# Reshaping a nanobody against the antitoxin PezA

On the bacterial antitoxin PezA, this nanobody covers a surface of helices and loops where leucine, methionine and phenylalanine side chains lie among charged and polar neighbours. Every structure and every verdict on binding here comes from computation, not measurement.

The target: MNERLKQLRKELNMKQGDFATALSISQGHLSDIENNRKEVSDRVISICSLKFNVNEEWLRTGNGEMFNPMSEDEELDLYVGRISGGADEFKKNLIKTLCKLSEDEWDVLKKIISEMK

The starting nanobody: QVQLVESGGGLVQTGGSLRLSCAASGRSISRYDMGWFRQAPGKEREFVSSIWALKGTTFYANSVKGRFTISRDNAKNTVYLQMNSLKAEDTAVYYCAAKYRSPVPAFSDSKYTYWGQGTQVTVSS

Folding the sequences together gives this model.
Amino acid sequence: MNERLKQLRKELNMKQGDFATALSISQGHLSDIENNRKEVSDRVISICSLKFNVNEEWLRTGNGEMFNPMSEDEELDLYVGRISGGADEFKKNLIKTLCKLSEDEWDVLKKIISEMK
Amino acid sequence: QVQLVESGGGLVQTGGSLRLSCAASGRSISRYDMGWFRQAPGKEREFVSSIWALKGTTFYANSVKGRFTISRDNAKNTVYLQMNSLKAEDTAVYYCAAKYRSPVPAFSDSKYTYWGQGTQVTVSS
């Protein structure tokens, strides 16, 4: 668990002092945790989940991904937003074209995609 | 496609206060992670504060916690940094930065895509 907390800080590119501040503990306390002199408390685990979207199961056991997944709607919004806000005119034009398709045109596209393996 | 313009910098005495504004245009900031960074002469640009759009959570560098408050006004498309109890060490050029929202908050300047021109804050004793 202690190593995974340090790994999280490294993944976030946070200085030890800034990470301790976000966890509402002293930098000395965090240093003790990262050097295996103190245990990670349940309070620290909860703050990680609330403030950083950390998967508590991953933090406790190493199982699963470091961060909780986004909802399907949030994920769709993210990917569409990255394309619409970016500079790739091909990708932007593709999305606009897809949004303009009729239901009949969508049915044809669905059939084509289902035949791709 | 996001343009950012900082304002509100200036000269202030130790213990004083300033409020920085970051006016955004082109896109609504509600879908962006917004941050403040600063760079003192001869130093690397450093993280000051951020708002993580997905959860609405705010973060602060240890050196400014309790003195600085980040906020946003979506109706004005503007992010603010309220700076209280200013110290000489707070003297720097302050930059507003934005990136499209993500499932992980960001604290490194390399993660941010859009940057303002910066505003000078000078704290004199």
């Amino acid at each position: 668990m202690n190593e995974r907390l340090k790994q999280l800080r490294k993944e976030l590119n946070m200085k030890q002092g800034d990470f301790a501040t976000a966890l509402s503990i002293s930098q000395g306390h965090l240093s003790d945790i990262e050097n295996n002199r103190k245990e990670v408390s349940d309070r620290v685990i909860s703050i990680c989940s609330l403030k950083f979207n950390v998967n508590e199961e991953w933090l406790r056991t190493g199982n699963g991904e470091m961060f909780n997944p986004m909802s399907e709607d949030e994920e769709l919004d993210l990917y569409v937003g990255r394309i619409s806000g970016g500079a790739d005119e091909f990708k932007k034009n593709l999305i606009k074209t897809l949004c303009k398709l009729s239901e009949d045109e969508w049915d044809v596209l669905k059939k084509i995609i289902s035949e791709m393996k | 496609q996001v343009q950012l313009v900082e304002s509100g910098g200036g000269l202030v005495q130790t213990g004083g206060s300033l409020r920085l504004s970051c006016a955004a245009s082109g896109r609504s900031i509600s879908r962006y992670d917004m941050g403040w960074f600063r760079q003192a002469p001869g130093k690397e640009r450093e993280f000051v504060s951020s708002i993580w759009a997905l959860k609405g959570t705010t973060f602060y560098a240890n050196s400014v916690k309790g003195r600085f408050t980040i906020s946003r006004d979506n109706a004005k498309n503007t992010v603010y940094l309220q700076m209280n109890s200013l110290k000489a060490e707070d003297t720097a050029v302050y930059y507003c930065a934005a990136k499209y929202r993500s499932p992980v908050p960001a604290f490194s300047d390399s993660k941010y895509t859009y940057w303002g021109q910066g505003t000078q804050v000078t704290v004199s004793s």

Numbering runs sequentially along each chain rather than following an antibody scheme. Each round swaps nanobody residues in the incumbent, the best design so far.

## Threonine 57 to serine

Thr57, in the CDR2 loop, rests against PezA's Lys51. What does removing a methyl group do?

The swap is expected to help and joins the incumbent. Ser57 keeps the contact, and both it and neighbouring Thr58 gain hydrogen bonds to the target's Lys51. The smaller side chain may let the loop settle closer.

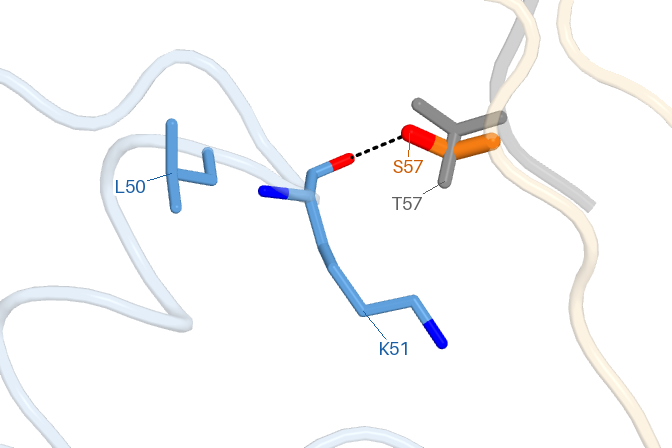
Threonine 57 (gray) to serine (orange), with PezA's Leu50 and Lys51 in blue. These views use one predicted model apiece and draw its polar contacts as dashes; some don't hold up in repeat predictions, and the text doesn't count them.

## Arginine 27 to tyrosine, phenylalanine 59 to valine, arginine 101 to tyrosine, valine 104 to tyrosine

Arg27 hydrogen-bonds to PezA's Ser84 backbone, and Phe59 meets its Ala22, Lys51 and Phe52. Arg101 pairs with the target's Asp77 and touches its Leu78, while Val104 meets its Phe67. Can all four change together?

The variant ranks far worse and is dropped. No reliable binding pose emerges, and no single swap can be blamed.

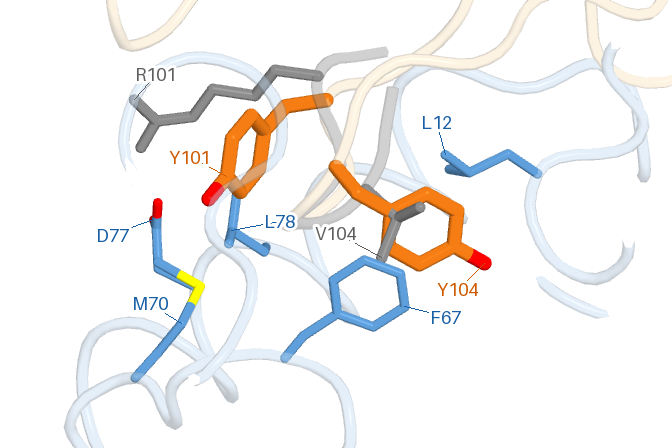
Arginine 101 and valine 104 to tyrosine, overlaid on the earlier pose near PezA's Phe67, Asp77 and Leu78.

## Tyrosine 32 to serine, serine 57 to phenylalanine, phenylalanine 107 to isoleucine, tyrosine 114 to arginine

Tyr32 grazes PezA's Gly85, whose backbone Tyr114 hydrogen-bonds to. Ser57 holds the target's Lys51, and Phe107 covers its Leu12, Met14 and Phe52. How does this set fare?

It is predicted to be severely damaging and is discarded, with no dependable pose. Crowding at 57 or lost packing at 107 could contribute.

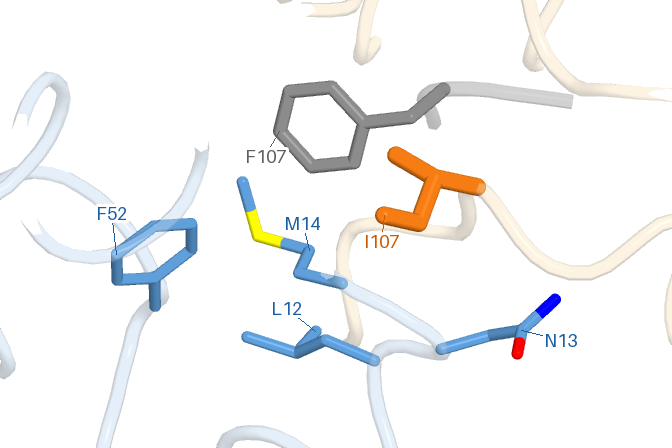
Phenylalanine 107 to isoleucine, beside PezA's Leu12, Met14 and Phe52.

## Phenylalanine 59 to tryptophan

Phe59, in CDR2, sits against PezA's Ala22, Lys51 and Phe52. Does a larger ring suit this spot?

The swap is expected to hurt badly, so Phe59 stays. The nanobody can no longer be placed with confidence, suggesting that tryptophan's fused rings do not fit here.

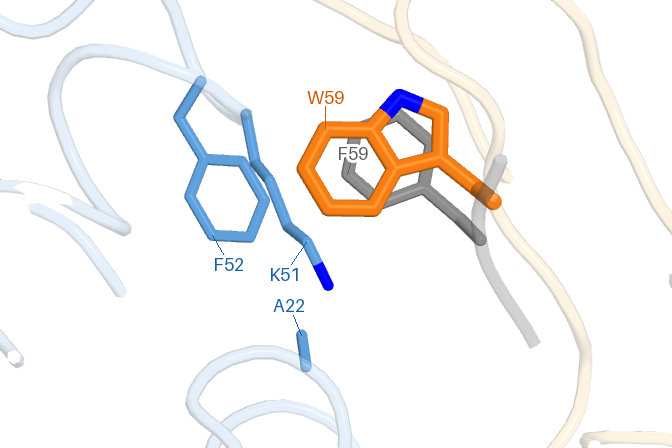
Phenylalanine 59 to tryptophan, with PezA's Ala22, Lys51 and Phe52.

## Tyrosine 114 to arginine

Tyr114, in CDR3, lies on PezA's Gly85 and hydrogen-bonds to its backbone. What does arginine do on its own?

It is predicted to be tolerated, with no gain, and the incumbent stands. Arg114 only brushes the target's Ala87, so the tyrosine's contacts appear dispensable.

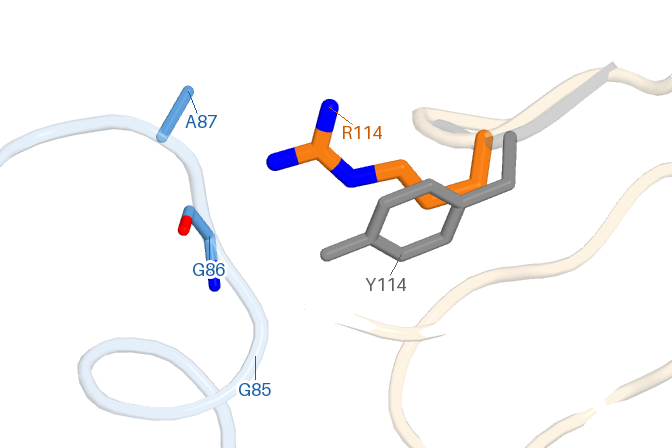
Tyrosine 114 to arginine, near PezA's Gly85, Gly86 and Ala87.

## Tyrosine 100 to lysine

Tyr100, in CDR3, leans on a PezA helix at Leu78, Gly81 and Arg82. Can a flexible, charged chain take its place?

Lysine ranks worse and is not kept. It scarcely reaches the target's Arg82. The nanobody's Leu54 gains contact with PezA's Glu74, but packing on its Ala22 and the hydrogen bond to its Gly85 disappear. A broad ring probably covers this helix better.

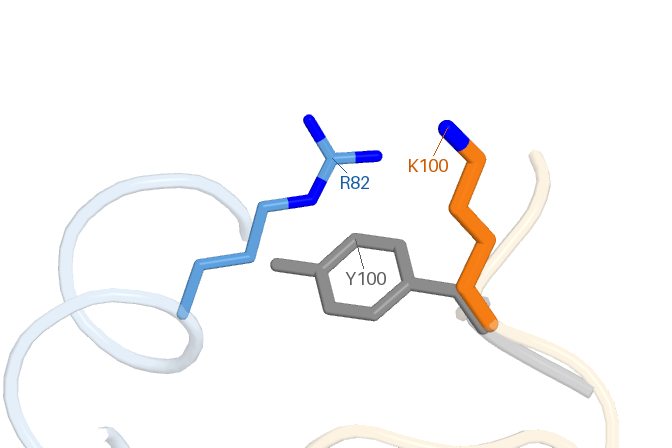
Tyrosine 100 to lysine near PezA's Arg82, with the old binder overlaid on the new pose.

## Threonine 58 to glutamine, proline 105 to phenylalanine

Thr58's backbone hydrogen-bonds to PezA's Lys51, and Pro105 nestles against its Leu12 and Phe52. What happens when both grow?

The pair is predicted to be highly damaging and is rejected, yielding no trustworthy pose. Replacing a compact, rigid proline may distort CDR3, though neither swap is tested alone.

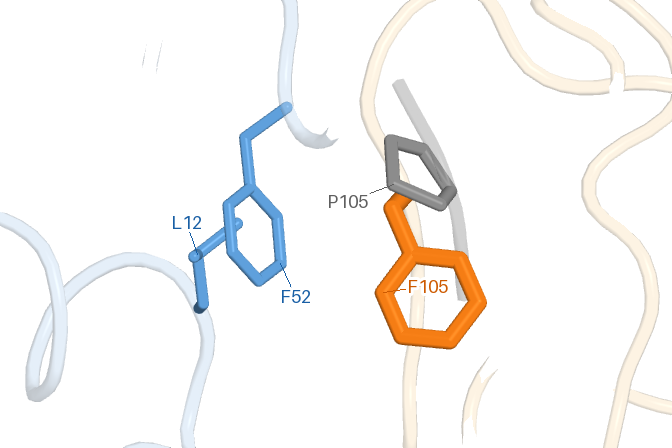
Proline 105 to phenylalanine, beside PezA's Leu12 and Phe52.

## Serine 102 to leucine, proline 103 to arginine, proline 105 to glycine, serine 108 to tyrosine

Ser102 has no steady partner, and Ser108 skims PezA's Asn13. Pro103 touches the target's Met70 and Leu78, and Pro105 its Leu12 and Phe52. How does CDR3 take this remodelling?

It ranks far worse, leaving the incumbent in place. The pose becomes uncertain, perhaps because losing both prolines loosens the loop, although the bulkier newcomers could also interfere.

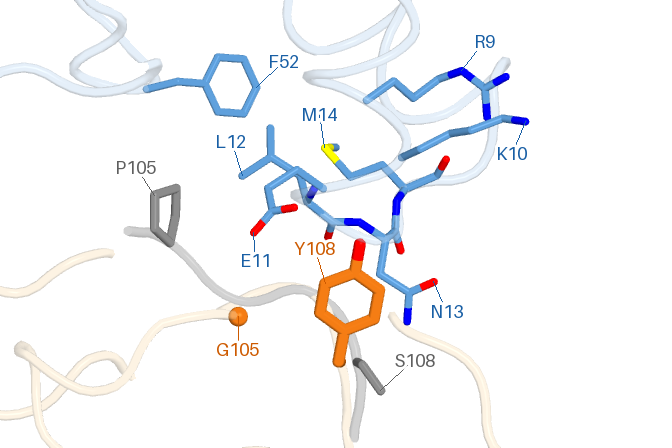
Serine 108 to tyrosine and proline 105 to glycine, overlaid on the earlier pose near PezA's Leu12, Asn13 and Phe52.

## Arginine 31 to serine, threonine 58 to isoleucine, tyrosine 100 to phenylalanine, threonine 113 to aspartate

Arg31 forms a salt bridge with PezA's Asp77, and Thr58 bonds to its Lys51. Tyr100 covers the target's Leu78, Gly81 and Arg82, while Thr113 grazes its Ala87. Where does this combination land?

It is predicted to be advantageous, and all four swaps carry forward. Ile58 keeps the backbone bond, Phe100 moves onto PezA's Gly85, and Leu54 reaches its Glu74. Ser31 and Asp113 make no steady contact, Arg101 loses its salt bridge, and Tyr114 loses its hydrogen bond. These contacts do not readily explain the gain.

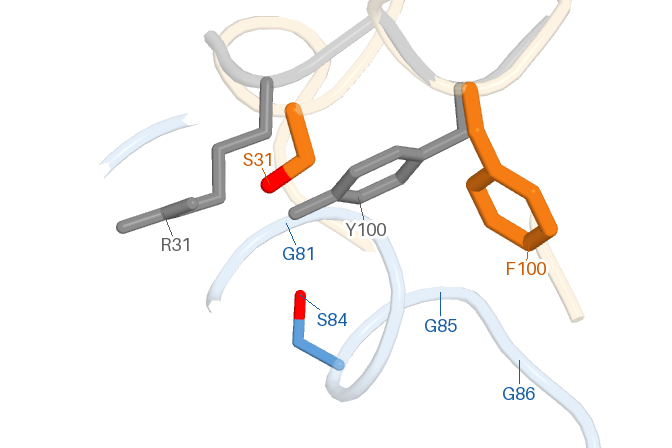
Tyrosine 100 to phenylalanine and arginine 31 to serine near PezA's Gly81 and Gly85, with the old binder overlaid on the new pose.

## Arginine 27 to histidine, leucine 54 to valine, phenylalanine 59 to leucine, serine 102 to leucine

Arg27 bonds to PezA's Ser84, and Leu54 touches its Met70 and Glu74. Phe59 meets the target's Ala22, Lys51 and Phe52, while Ser102 brushes its Leu78. What follows from shortening three and enlarging one?

The set is expected to hurt greatly and is abandoned. Without a reliable pose, lost packing is only a guess at the cause.

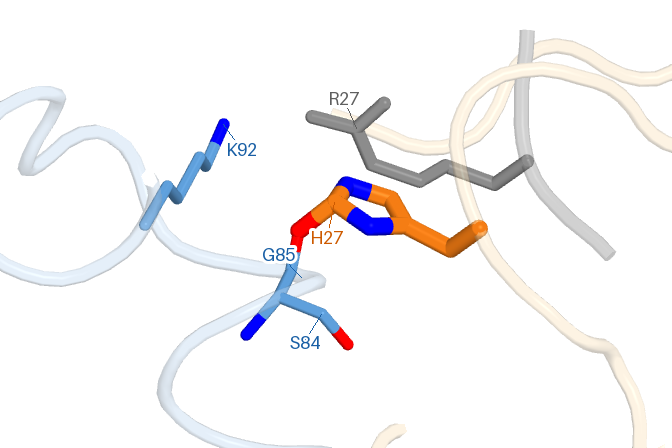
Arginine 27 to histidine, with PezA's Ser84, Gly85 and Lys92.

## Serine 57 to aspartate

Ser57 touches PezA's Lys51 and hydrogen-bonds to its backbone. Does a negative charge belong beside that lysine?

Aspartate ranks far worse, and serine remains. Asp57 loses the hydrogen bond and merely grazes the target's Leu50 and Lys51. Salt bridges appear to PezA's Lys15 and Asp77, but Pro105 leaves its Leu12. Position 57 probably needs a hydroxyl to donate to the backbone, which aspartate lacks.

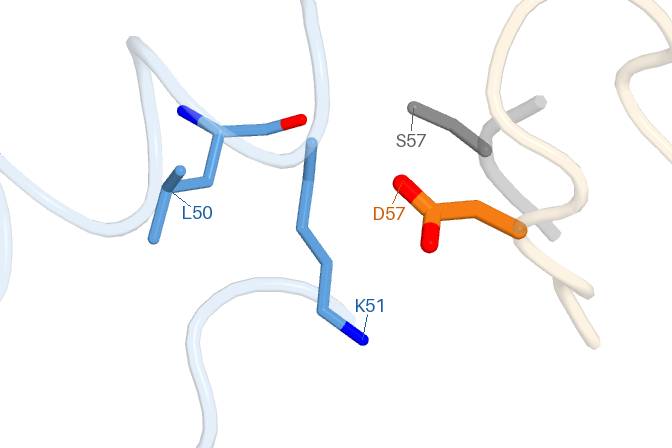
Serine 57 to aspartate, beside PezA's Leu50 and Lys51.

## Alanine 53 to valine, arginine 101 to serine

Ala53, in CDR2, has no steady target contact, and Arg101 now only skims PezA's Leu78 and Arg82. Do such marginal positions matter?

The pair ranks better and becomes the incumbent. Val53 still has no steady partner, while Ser101 settles against the target's Leu78. In CDR1, Arg27 and Ser28 gain hydrogen bonds to PezA's backbone at Arg82 and Gly85, respectively. Together, the swaps may let the loops seat more snugly.

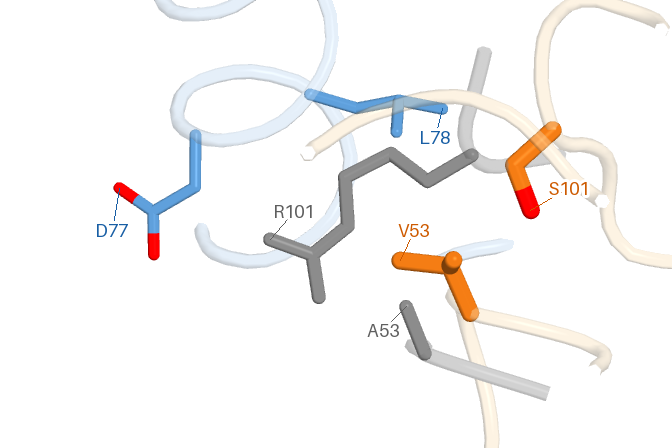
Arginine 101 to serine and alanine 53 to valine, with PezA's Asp77 and Leu78.

## Valine 104 to isoleucine

Val104, in CDR3, rests on PezA's Phe67. What does an extra carbon change?

The variant ranks about the same, so valine stays. Ile104 touches the same ring, suggesting that either branched hydrophobic side chain serves.

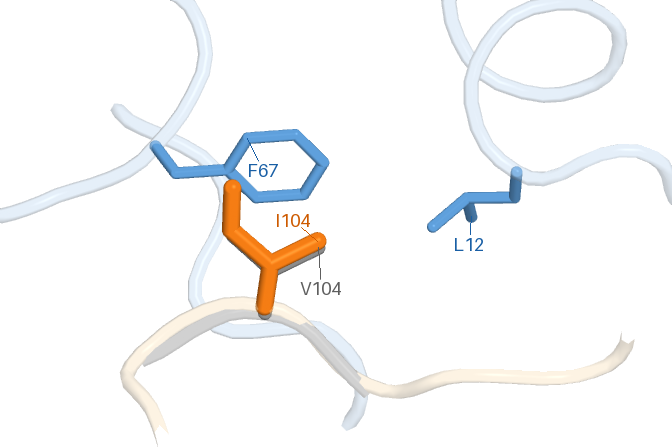
Valine 104 to isoleucine, near PezA's Leu12 and Phe67.

## Phenylalanine 59 to aspartate, proline 103 to tyrosine

Phe59 lies against PezA's Lys51 and Phe52. Pro103 touches the target's Met70 and makes a backbone hydrogen bond to its Asn53. How do a charge and an aromatic ring fare here?

They are predicted to be very damaging and are left behind, with no convincing pose. Either charge on a hydrophobic patch or a reshaped CDR3 could be responsible.

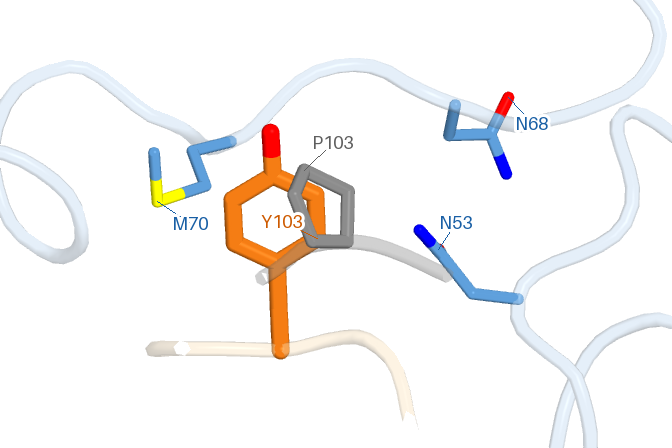
Proline 103 to tyrosine, overlaid on the earlier pose near PezA's Asn53, Asn68 and Met70.

## Serine 101 to arginine, phenylalanine 107 to proline

Ser101 contacts PezA's Leu78, and Phe107 spans its Leu12, Met14 and Phe52. What happens when arginine returns alongside a new proline?

The pair is expected to hurt severely, and the incumbent holds. The pose shifts, and Arg101 regains its salt bridge to the target's Asp77, but Pro107 reaches only PezA's Met14. Since earlier incumbents carry Arg101, the lost aromatic packing seems the likelier cause, though it is not isolated.

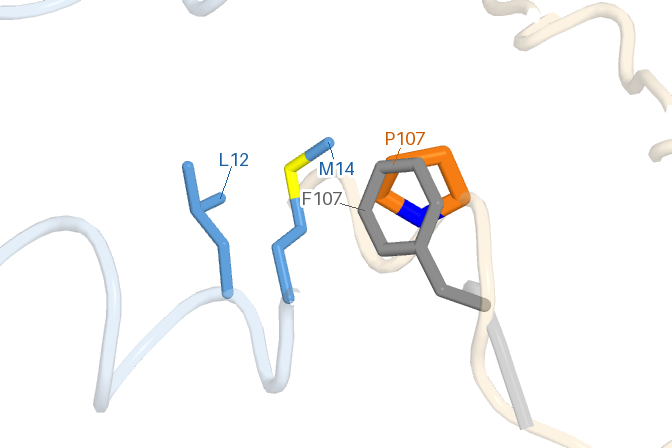
Phenylalanine 107 to proline near PezA's Leu12 and Met14, with the old binder overlaid on the new pose.

## The design that remains

The overall best is the incumbent from round twelve, which ranks far better than the start and has a confidently predicted interface. Its new residues are Ser31, Val53, Ser57, Ile58, Phe100, Ser101 and Asp113.

Its sequence: QVQLVESGGGLVQTGGSLRLSCAASGRSISSYDMGWFRQAPGKEREFVSSIWVLKGSIFYANSVKGRFTISRDNAKNTVYLQMNSLKAEDTAVYYCAAKFSSPVPAFSDSKYDYWGQGTQVTVSS

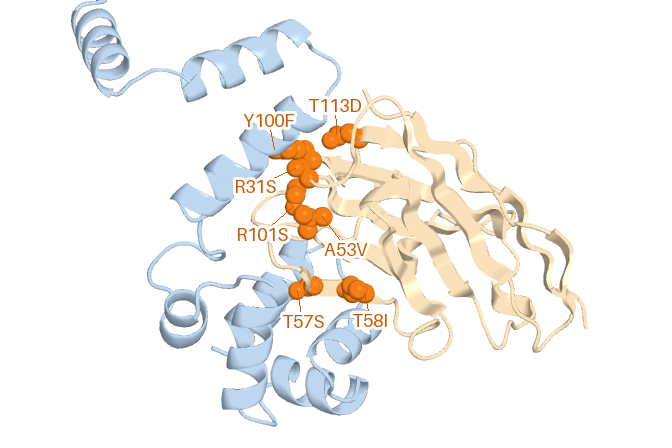
The final complex, with PezA pale blue, the nanobody pale orange and changed side chains as orange spheres.

## What PezA wants from a binder

The predictions favor a hydrophobic core around PezA's Leu12, Met14 and Phe52, supplied by the nanobody's Trp52, Phe59, Pro105 and Phe107. Nearby, Pro103 covers the target's Met70, and valine or isoleucine at 104 meets its Phe67.

They also favor a small hydroxyl at binder position 57 for PezA's Lys51 backbone, and an aromatic ring at 100 against the helix bearing its Leu78 and Arg82. The nanobody's Tyr114 looks optional, as do salt bridges to the target's Asp77.

On the binder, the predictions argue against tryptophan at 59, aspartate at 57 and lysine at 100. Replacing Pro103, Pro105 or Phe107 also looks risky, though that evidence comes only from combined swaps.